# Fitting a helical minibinder to ribonuclease P protein subunit p14

How can a small, soluble protein hold on to a surface that mixes greasy side chains with exposed polar groups? The site on ribonuclease P protein subunit p14 poses this problem. Its helices display leucine, valine and aromatic side chains, while neighboring loops and strands offer backbone groups and charges. A binder must cover the nonpolar surface without leaving polar atoms stranded away from water.

Target sequence: MPAPATSYERIVYKNPSEYHYMKVHLEFQDGGVGLTAAQFKQLLISALKDLFGEVDAALPLDVLTYEEKTLSAILRICSSGLVKLWSSLTLLGSYKGKNCAFRVIQVSPFLLALSGNSRELVLN

Starting minibinder, 92 residues: GYKERLEQLAEVLAYIFRLIKEAVEEYGDEEEVEEYVEIAVRIVKKFAERLGVILSDEFEEQFEAFIEIIEEFAEMIEEFEEERRRRARRHQ

Structure prediction before any mutation:
């Protein structure tokens, strides 16, 4: 059913230089670890603090979607904070003593590019 | 595994180097360039610390290439600073 999407249209047509979007997946070596949305966001913040300290880690960061079963999310960050966020996720190695790693699947200034792009072949 | 993390590290570093190149080419924004170089160096140091520097032939080649790129950017920053000093002297 089609629905009017005034907010969605504004997001789509807004100049993306203000924000960047990241599609990410958190993987645990041993599996079976679940995180709530709040725990997932806290992990992102902790990763930023671990690499850059509390002052430099105070960046606007939103978790736009979060799928608890797959530990997958779409994140929004101001464009000036993208390098810091991406670096922090890449270097993360553990959560509460359990080995893990983020897989950054896609980075784009356009939200629709994340939902519209074919996965692996495009990212090569 | 380590191979997947090396590939992700390479992707982040490649992105950072593109940003450095653009910042140098557009305006020579010294503050922005210095910030990205510092982040790149910090990432490499953290990665080496966490992995204990287990070097394979492939990793060693990529690591040396990365160090050379960082050194090239340090030289570009130095040239930018020298050009700025020359311009300041000429206006005295």
């Amino acid at each position: 059913m089609p629905a009017p999407a005034t907010s969605y249209e504004r997001i789509v047509y807004k100049n993306p230089s203000e924000y960047h979007y990241m599609k990410v997946h958190l993987e645990f070596q041993d599996g079976g670890v679940g995180l709530t949305a709040a725990q997932f966001k806290q992990l992102l913040i902790s990763a930023l603090k671990d690499l850059f300290g509390e002052v430099d880690a105070a960046l606007p960061l939103d978790v736009l979607t979060y799928e608890e079963k797959t530990l997958s999310a779409i994140l929004r960050i101001c464009s000036s904070g993208l390098v810091k966020l991406w670096s922090s996720l890449t270097l993360l190695g553990s959560y509460k003593g359990k080995n893990c790693a983020f897989r950054v699947i896609q980075v784009s200034p356009f939200l629709l590019a994340l939902s519209g792009n074919s996965r692996e072949l495009v990212l090569n | 595994g380590y191979k997947e993390r090396l590939e992700q590290l390479a992707e982040v570093l490649a992105y950072i180097f593109r940003l450095i190149k653009e910042a140098v080419e557009e305006y020579g924004d010294e503050e922005e360039v210095e910030e990205y170089v510092e982040i790149a160096v910090r990432i490499v140091k953290k990665f080496a610390e966490r992995l204990g520097v287990i070097l394979s032939d492939e990793f060693e080649e990529q690591f040396e290439a990365f160090i050379e790129i960082i050194e090239e950017f340090a030289e570009m920053i130095e040239e930018f600073e020298e050009e700025r000093r020359r311009r300041a002297r000429r206006h005295q």

Every structure and binding outcome here is a computational prediction, with no measurement behind it.

Initially, the binder's first helix lies across target Leu82, Val83, Trp86 and Thr90, and its second helix meets target Leu51, Phe52, Ser87 and Leu91. Each round makes one or more replacements in the binder and compares the result with the parent sequence, meaning the best design so far.

## The second helix and the edge of the site

Round 1 makes Arg50→Lys, and predicted binding is essentially unchanged. In the second helix, arginine forms a salt bridge with target Asp50 and a hydrogen bond to the backbone of target Leu91. Lysine keeps only the hydrogen bond, suggesting that the salt bridge contributes little. The parent sequence stays.

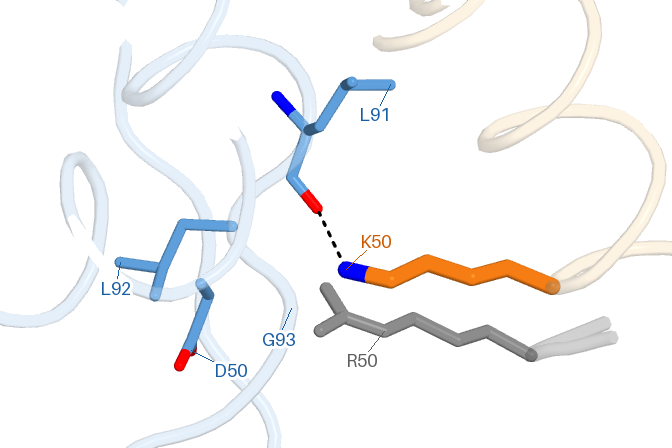
Arg50→Lys near target Asp50 and Leu91, with the old side chain gray, the new one orange and target residues blue. Throughout, dashed lines are the polar contacts of just the one model drawn; the text goes by what most predictions agree on, which may be fewer bonds.

Round 2 combines Arg42→Gln with Arg50→Tyr, and the variant ranks lower. Arg42, also in the second helix, lies against target Leu51 and Phe52 and hydrogen-bonds to that leucine's backbone. The model cannot place the variant reliably. Both replacements remove a long, positively charged hydrogen-bond donor, but their effects cannot be separated, and neither is kept.

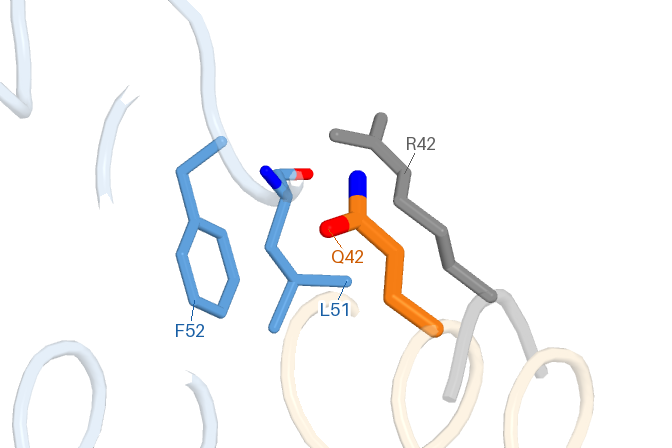
Arg42→Gln beside target Leu51 and Phe52.

## The first helix along the nonpolar patch

In round 3, Tyr15→Leu is predicted to impair binding and is discarded. The tyrosine spans target Leu82, Val83 and Trp86, whereas the leucine variant has no dependable binding arrangement. Leucine is hydrophobic too, so the patch probably favors the reach and flat face of an aromatic ring.

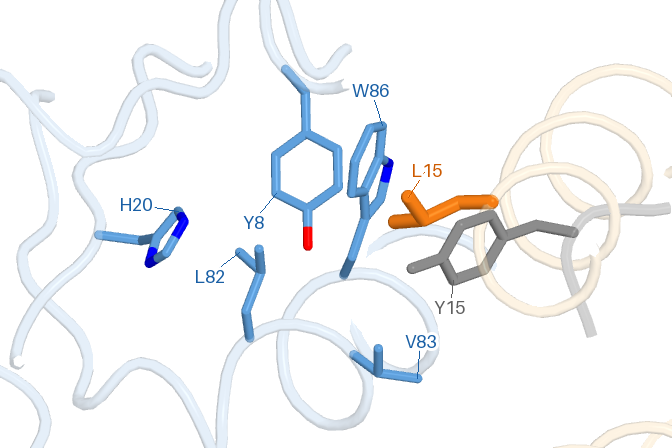
Tyr15→Leu with target residues including Leu82, Val83 and Trp86.

Round 4 introduces Leu19→Pro, which is far less likely to bind, by the model. Leu19 only grazes target Val83, so lost contact seems an insufficient explanation for a complex that now has no clear geometry. Proline lacks the amide hydrogen needed for helical hydrogen bonding and probably distorts the first helix. Leucine stays.

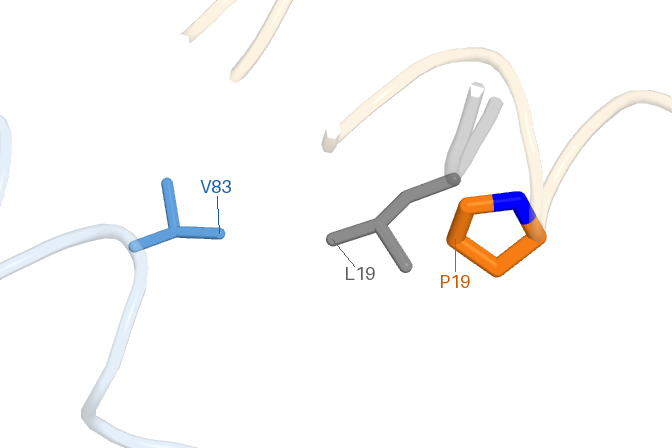
Leu19→Pro near target Val83, with the variant laid onto the earlier design's pose.

With Leu9→Ile in round 5, the design ranks about level with the parent sequence. Leucine just brushes target Thr90; isoleucine settles against both Thr90 and Leu91, and binder Glu11 gains contact with target Trp86. Added contact does not always improve a prediction, and the replacement is not adopted.

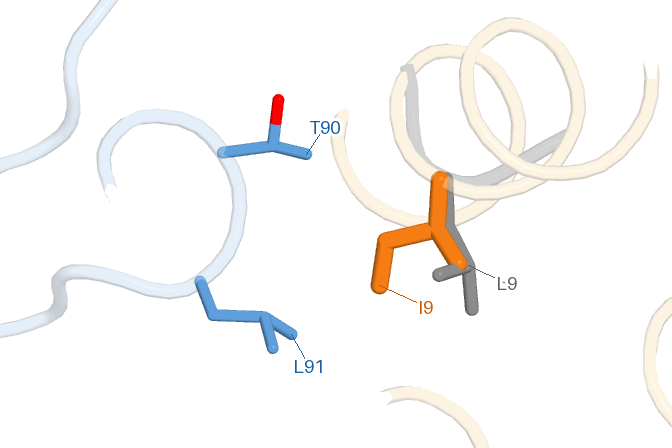
Leu9→Ile beside target Thr90 and Leu91.

## Around target Ser87, Thr90 and Leu91

Round 6 tries Ile43→Val, with no clear change in predicted binding. Isoleucine rests on target Ser87 and Leu91, while valine, one carbon smaller, only skims these and target Leu51. Binder Arg42 loses its backbone hydrogen bond, and binder Glu4 gains a salt bridge with target Arg103. These changes may offset one another. Isoleucine remains.

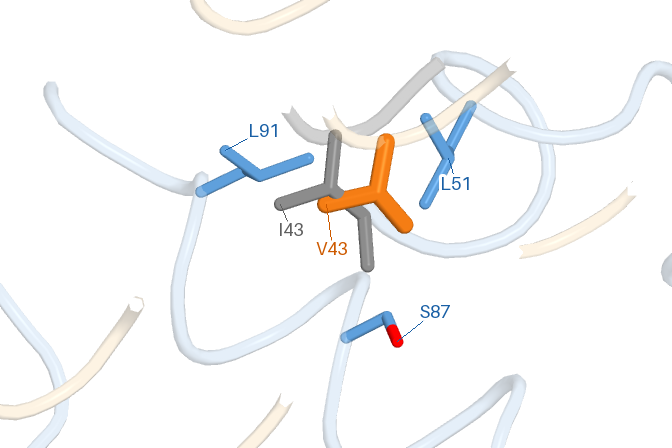
Ile43→Val among target Leu51, Ser87 and Leu91.

Phe47→Trp, in round 7, is about as likely to bind as the parent sequence, by the model. Either ring covers target Leu91 from the second helix, while contact with target Thr90 passes from binder Val12 to Gln8. There seems to be room for the larger ring but no reward, so phenylalanine stays.

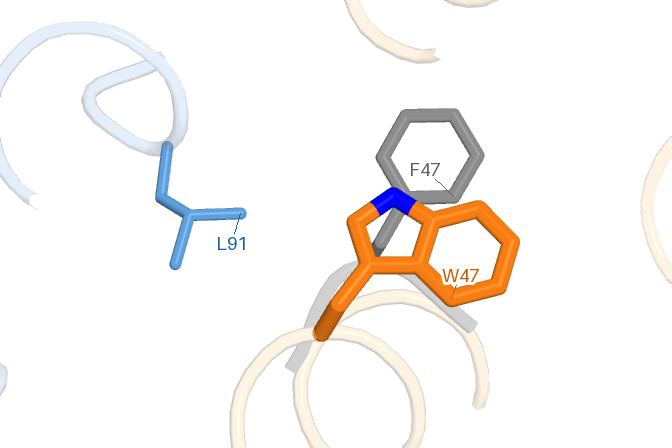
Phe47→Trp next to target Leu91.

Round 8 pairs Arg5→Gln with Val12→Ile in the first helix, leaving predicted binding much the same. Arginine hydrogen-bonds to the backbone of target Leu91 and Leu92; glutamine uses that of Thr90 instead. Isoleucine retains valine's contact with target Trp86 but exchanges Thr90 for Ser87. Binder Arg42 also loses its hydrogen bond, and Ile43 its contact with target Leu91. The pair is tolerated but not kept.

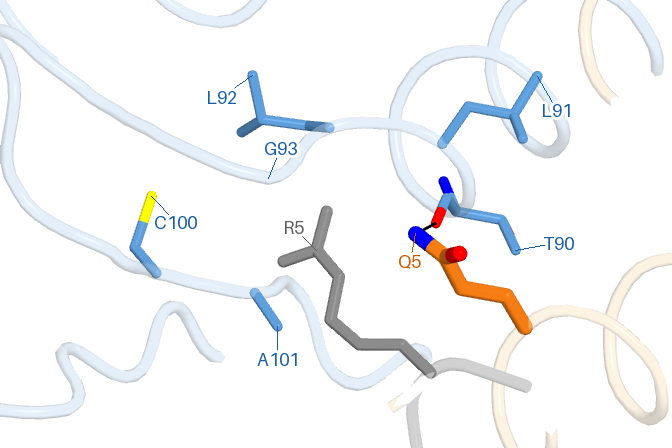
Arg5→Gln near the target's Thr90 to Gly93 stretch, Cys100 and Ala101.

In round 9, Val12→Ala and Arg50→Asn together rank far lower and are dropped. The variant has no convincing placement on the target. Alanine may be too small to fill valine's space against target Trp86 and Thr90, and asparagine may fall short of the target Leu91 backbone. Either or both could be responsible.

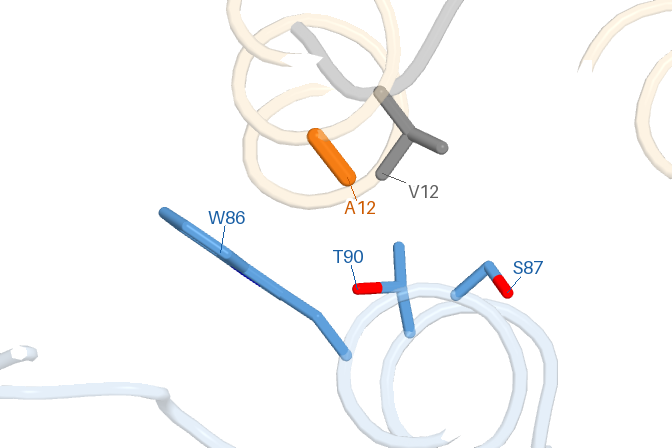
Val12→Ala beside target Trp86, Ser87 and Thr90.

Round 10 makes Phe47→Met, and predicted binding is reduced. Phenylalanine covers target Leu91, but with methionine the model is unsure where the binder sits. Since tryptophan is tolerated here, a rigid aromatic face probably suits this spot better than a flexible chain. The parent sequence is retained.

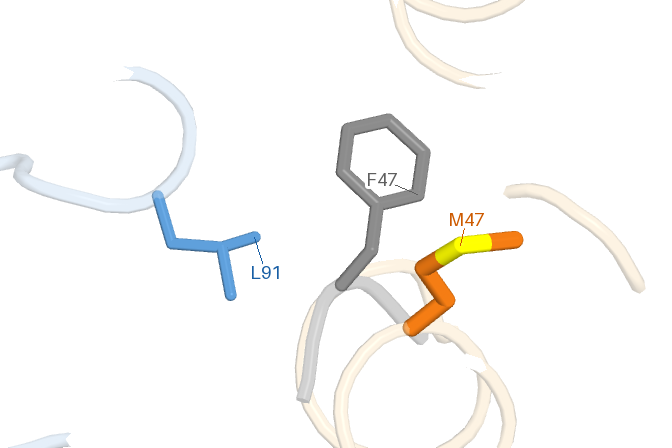
Phe47→Met near target Leu91, with the variant overlaid on the earlier design's pose.

## The second helix against target side chains and backbone

Arg42→His, in round 11, is predicted to improve binding and enters the parent sequence. Like arginine, histidine contacts target Leu51 and Phe52 and hydrogen-bonds to that leucine's backbone, so the local contacts do not explain the gain. A compact ring may do the same job with less flexibility to lose. Elsewhere, binder Arg5 and Gln8 engage target Thr90, while Val12 loses touch with it and Ile43 with target Leu91.

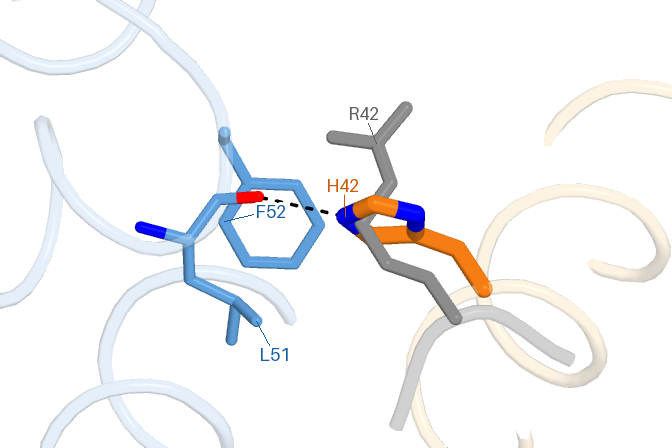
Arg42→His against target Leu51 and Phe52.

Round 12 combines Glu26→Tyr with Leu51→Tyr, and the design ranks higher, so both are carried forward. Position 26, in the first helix, has no consistent target contact before or after. At binder position 51, leucine also has none, but tyrosine hydrogen-bonds to the backbone of target Leu91 and Gly93. The new contacts of binder Arg5 and Gln8 with target Thr90 recede. Tyr51's hydroxyl offers a plausible explanation for the gain, although neither replacement is tested alone.

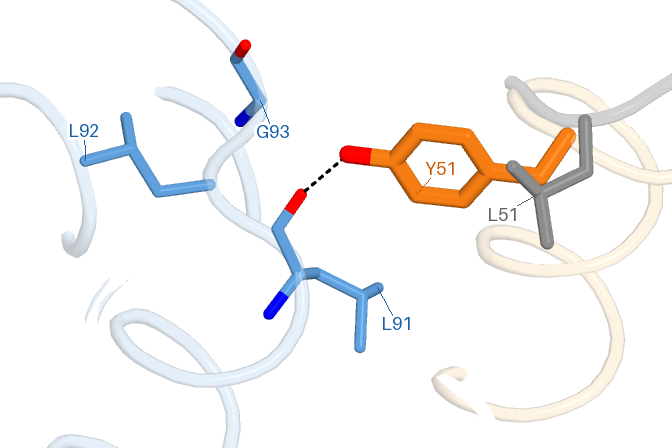
Binder Leu51→Tyr beside target Leu91, Leu92 and Gly93.

## The binder's N-terminal region and the target's loops and strands

In round 13, Arg5→Lys with Ile43→Val has little effect on predicted binding. Arg5 by now hydrogen-bonds to the backbone of target Leu92 and Cys100; lysine reaches Thr90 and Leu92 instead. Valine keeps isoleucine's contact with target Ser87, and binder Tyr51 loses its bond to target Gly93. This run of backbone appears to accept different donors. Neither replacement is retained.

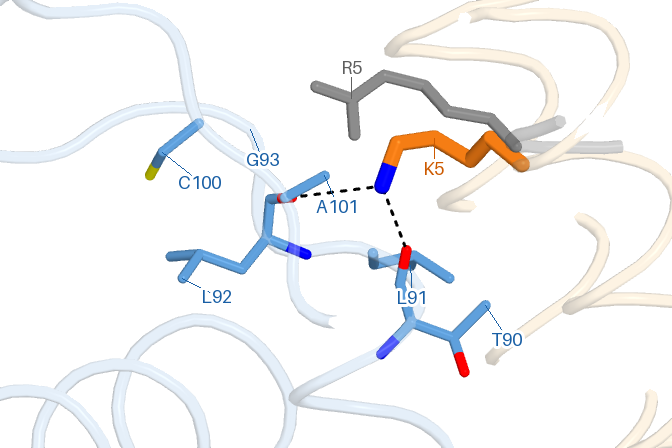
Arg5→Lys near target Thr90 to Gly93, Cys100 and Ala101.

Round 14 tests Val12→Leu, which ranks roughly the same and is not adopted. Leucine extends valine's contact with target Trp86 to Ser87 and Thr90. Binder Gln8 also meets target Arg103, and Leu9 meets target Thr90. Valine may already supply all the bulk that is useful here.

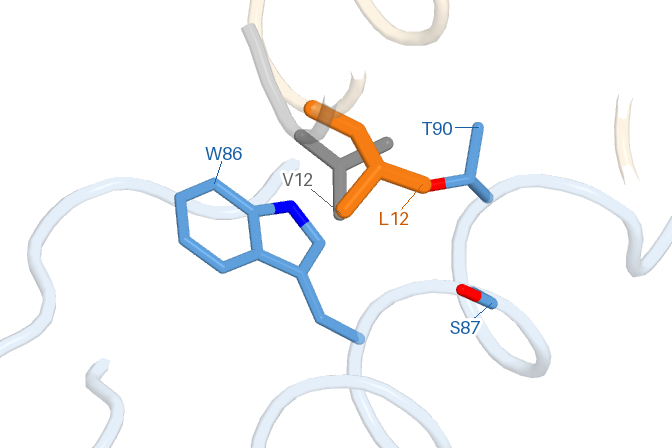
Val12→Leu beside target Trp86, Ser87 and Thr90.

With Gly1→Met in round 15, the design is more likely to bind, by the model, and becomes the parent sequence. Glycine, in the N-terminal loop, has no lasting contact, whereas methionine lies against target Glu27, Gln29, Cys100 and Ala101. Binder Arg5 and Gln8 form hydrogen bonds with target Thr90, and Glu4 no longer sits close to the like charge of target Glu27. Methionine probably helps by covering more surface and steadying this end of the helix.

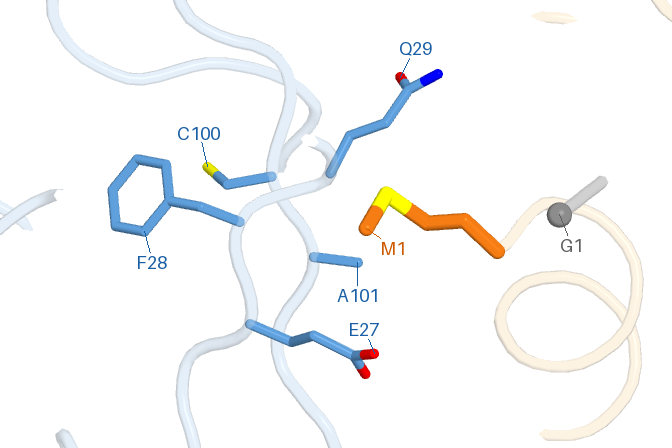
Gly1→Met among target Glu27, Phe28, Gln29, Cys100 and Ala101.

Round 16 makes Gln8→Asn, which is predicted to impair binding. Glutamine rests against target Thr90, Arg103 and Val104, hydrogen-bonding to Thr90 and to the backbone of Phe102 and Val104. Asparagine keeps only the Thr90 packing and the Phe102 bond, and binder Glu4 again approaches target Glu27. The same amide on a shorter chain apparently cannot bridge helix and strand as fully, so glutamine stays.

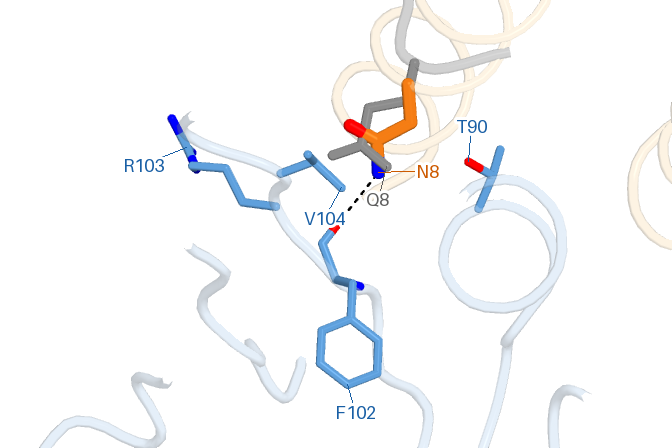
Gln8→Asn between target Thr90 and Phe102, Arg103 and Val104.

For Glu11→Asn in round 17, predicted binding is about unchanged. Both side chains make only glancing contact with target Trp86, suggesting that charge matters little at this peripheral position. Binder Arg5 and Gln8 lose interactions with target Thr90, while Arg5 gains target Asn99 and Arg50 pairs with target Asp50. The replacement is set aside.

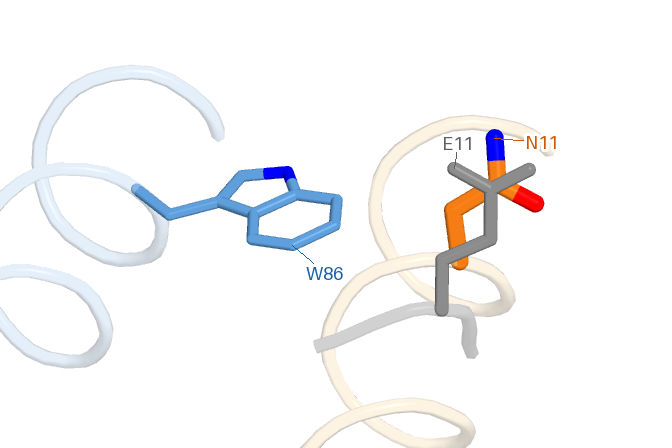
Glu11→Asn next to target Trp86.

In round 18, Arg5→Pro ranks far lower and is not kept. Arginine packs against target Thr90 and hydrogen-bonds to the backbone of Thr90, Leu92 and Cys100; proline holds no stable contact. The binder shifts, with Met1 losing target Gln29 and Cys100, and Gln8 its hydrogen bond to target Thr90. Unlike glutamine and lysine, proline cannot donate a hydrogen bond, and it may also disturb the helix.

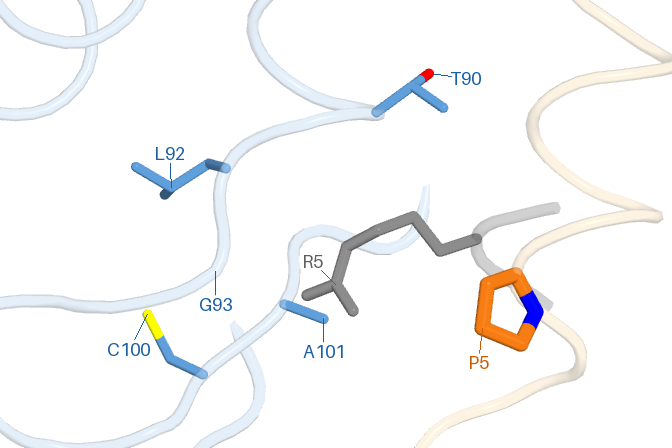
Arg5→Pro near target Thr90, Leu92, Gly93, Cys100 and Ala101.

## The whole interface

The best design is the one from round 15, carrying Gly1→Met, Glu26→Tyr, Arg42→His and Leu51→Tyr. It ranks far higher than the starting design, and the model is confident of its interface.

Final sequence: MYKERLEQLAEVLAYIFRLIKEAVEYYGDEEEVEEYVEIAVHIVKKFAERYGVILSDEFEEQFEAFIEIIEEFAEMIEEFEEERRRRARRHQ

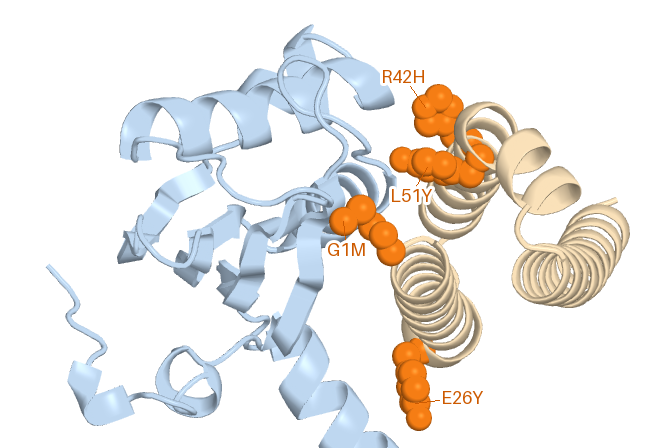
The final complex, with the target pale blue, the binder pale orange and side chains that differ from the start as orange spheres.

The predictions favor a nonpolar center with aromatic rings at binder position 15, over target Leu82, Val83 and Trp86, and at position 47, over target Leu91. Valine or a slightly larger aliphatic residue suits position 12, and isoleucine or valine suits position 43. Methionine at position 1 extends coverage toward target Cys100 and Ala101.

Around this center, the model prefers side chains that reach the target's backbone: a long donor at position 5, glutamine at 8, histidine at 42, arginine or lysine at 50 and, probably, tyrosine at 51. The salt bridge to target Asp50 appears dispensable. The predictions argue against proline in the first helix, a shorter amide at position 8, and leucine at 15 or methionine at 47 in place of the rings. Paired replacements also counsel caution about shrinking position 12 or shortening the donors at 42 and 50 to amides.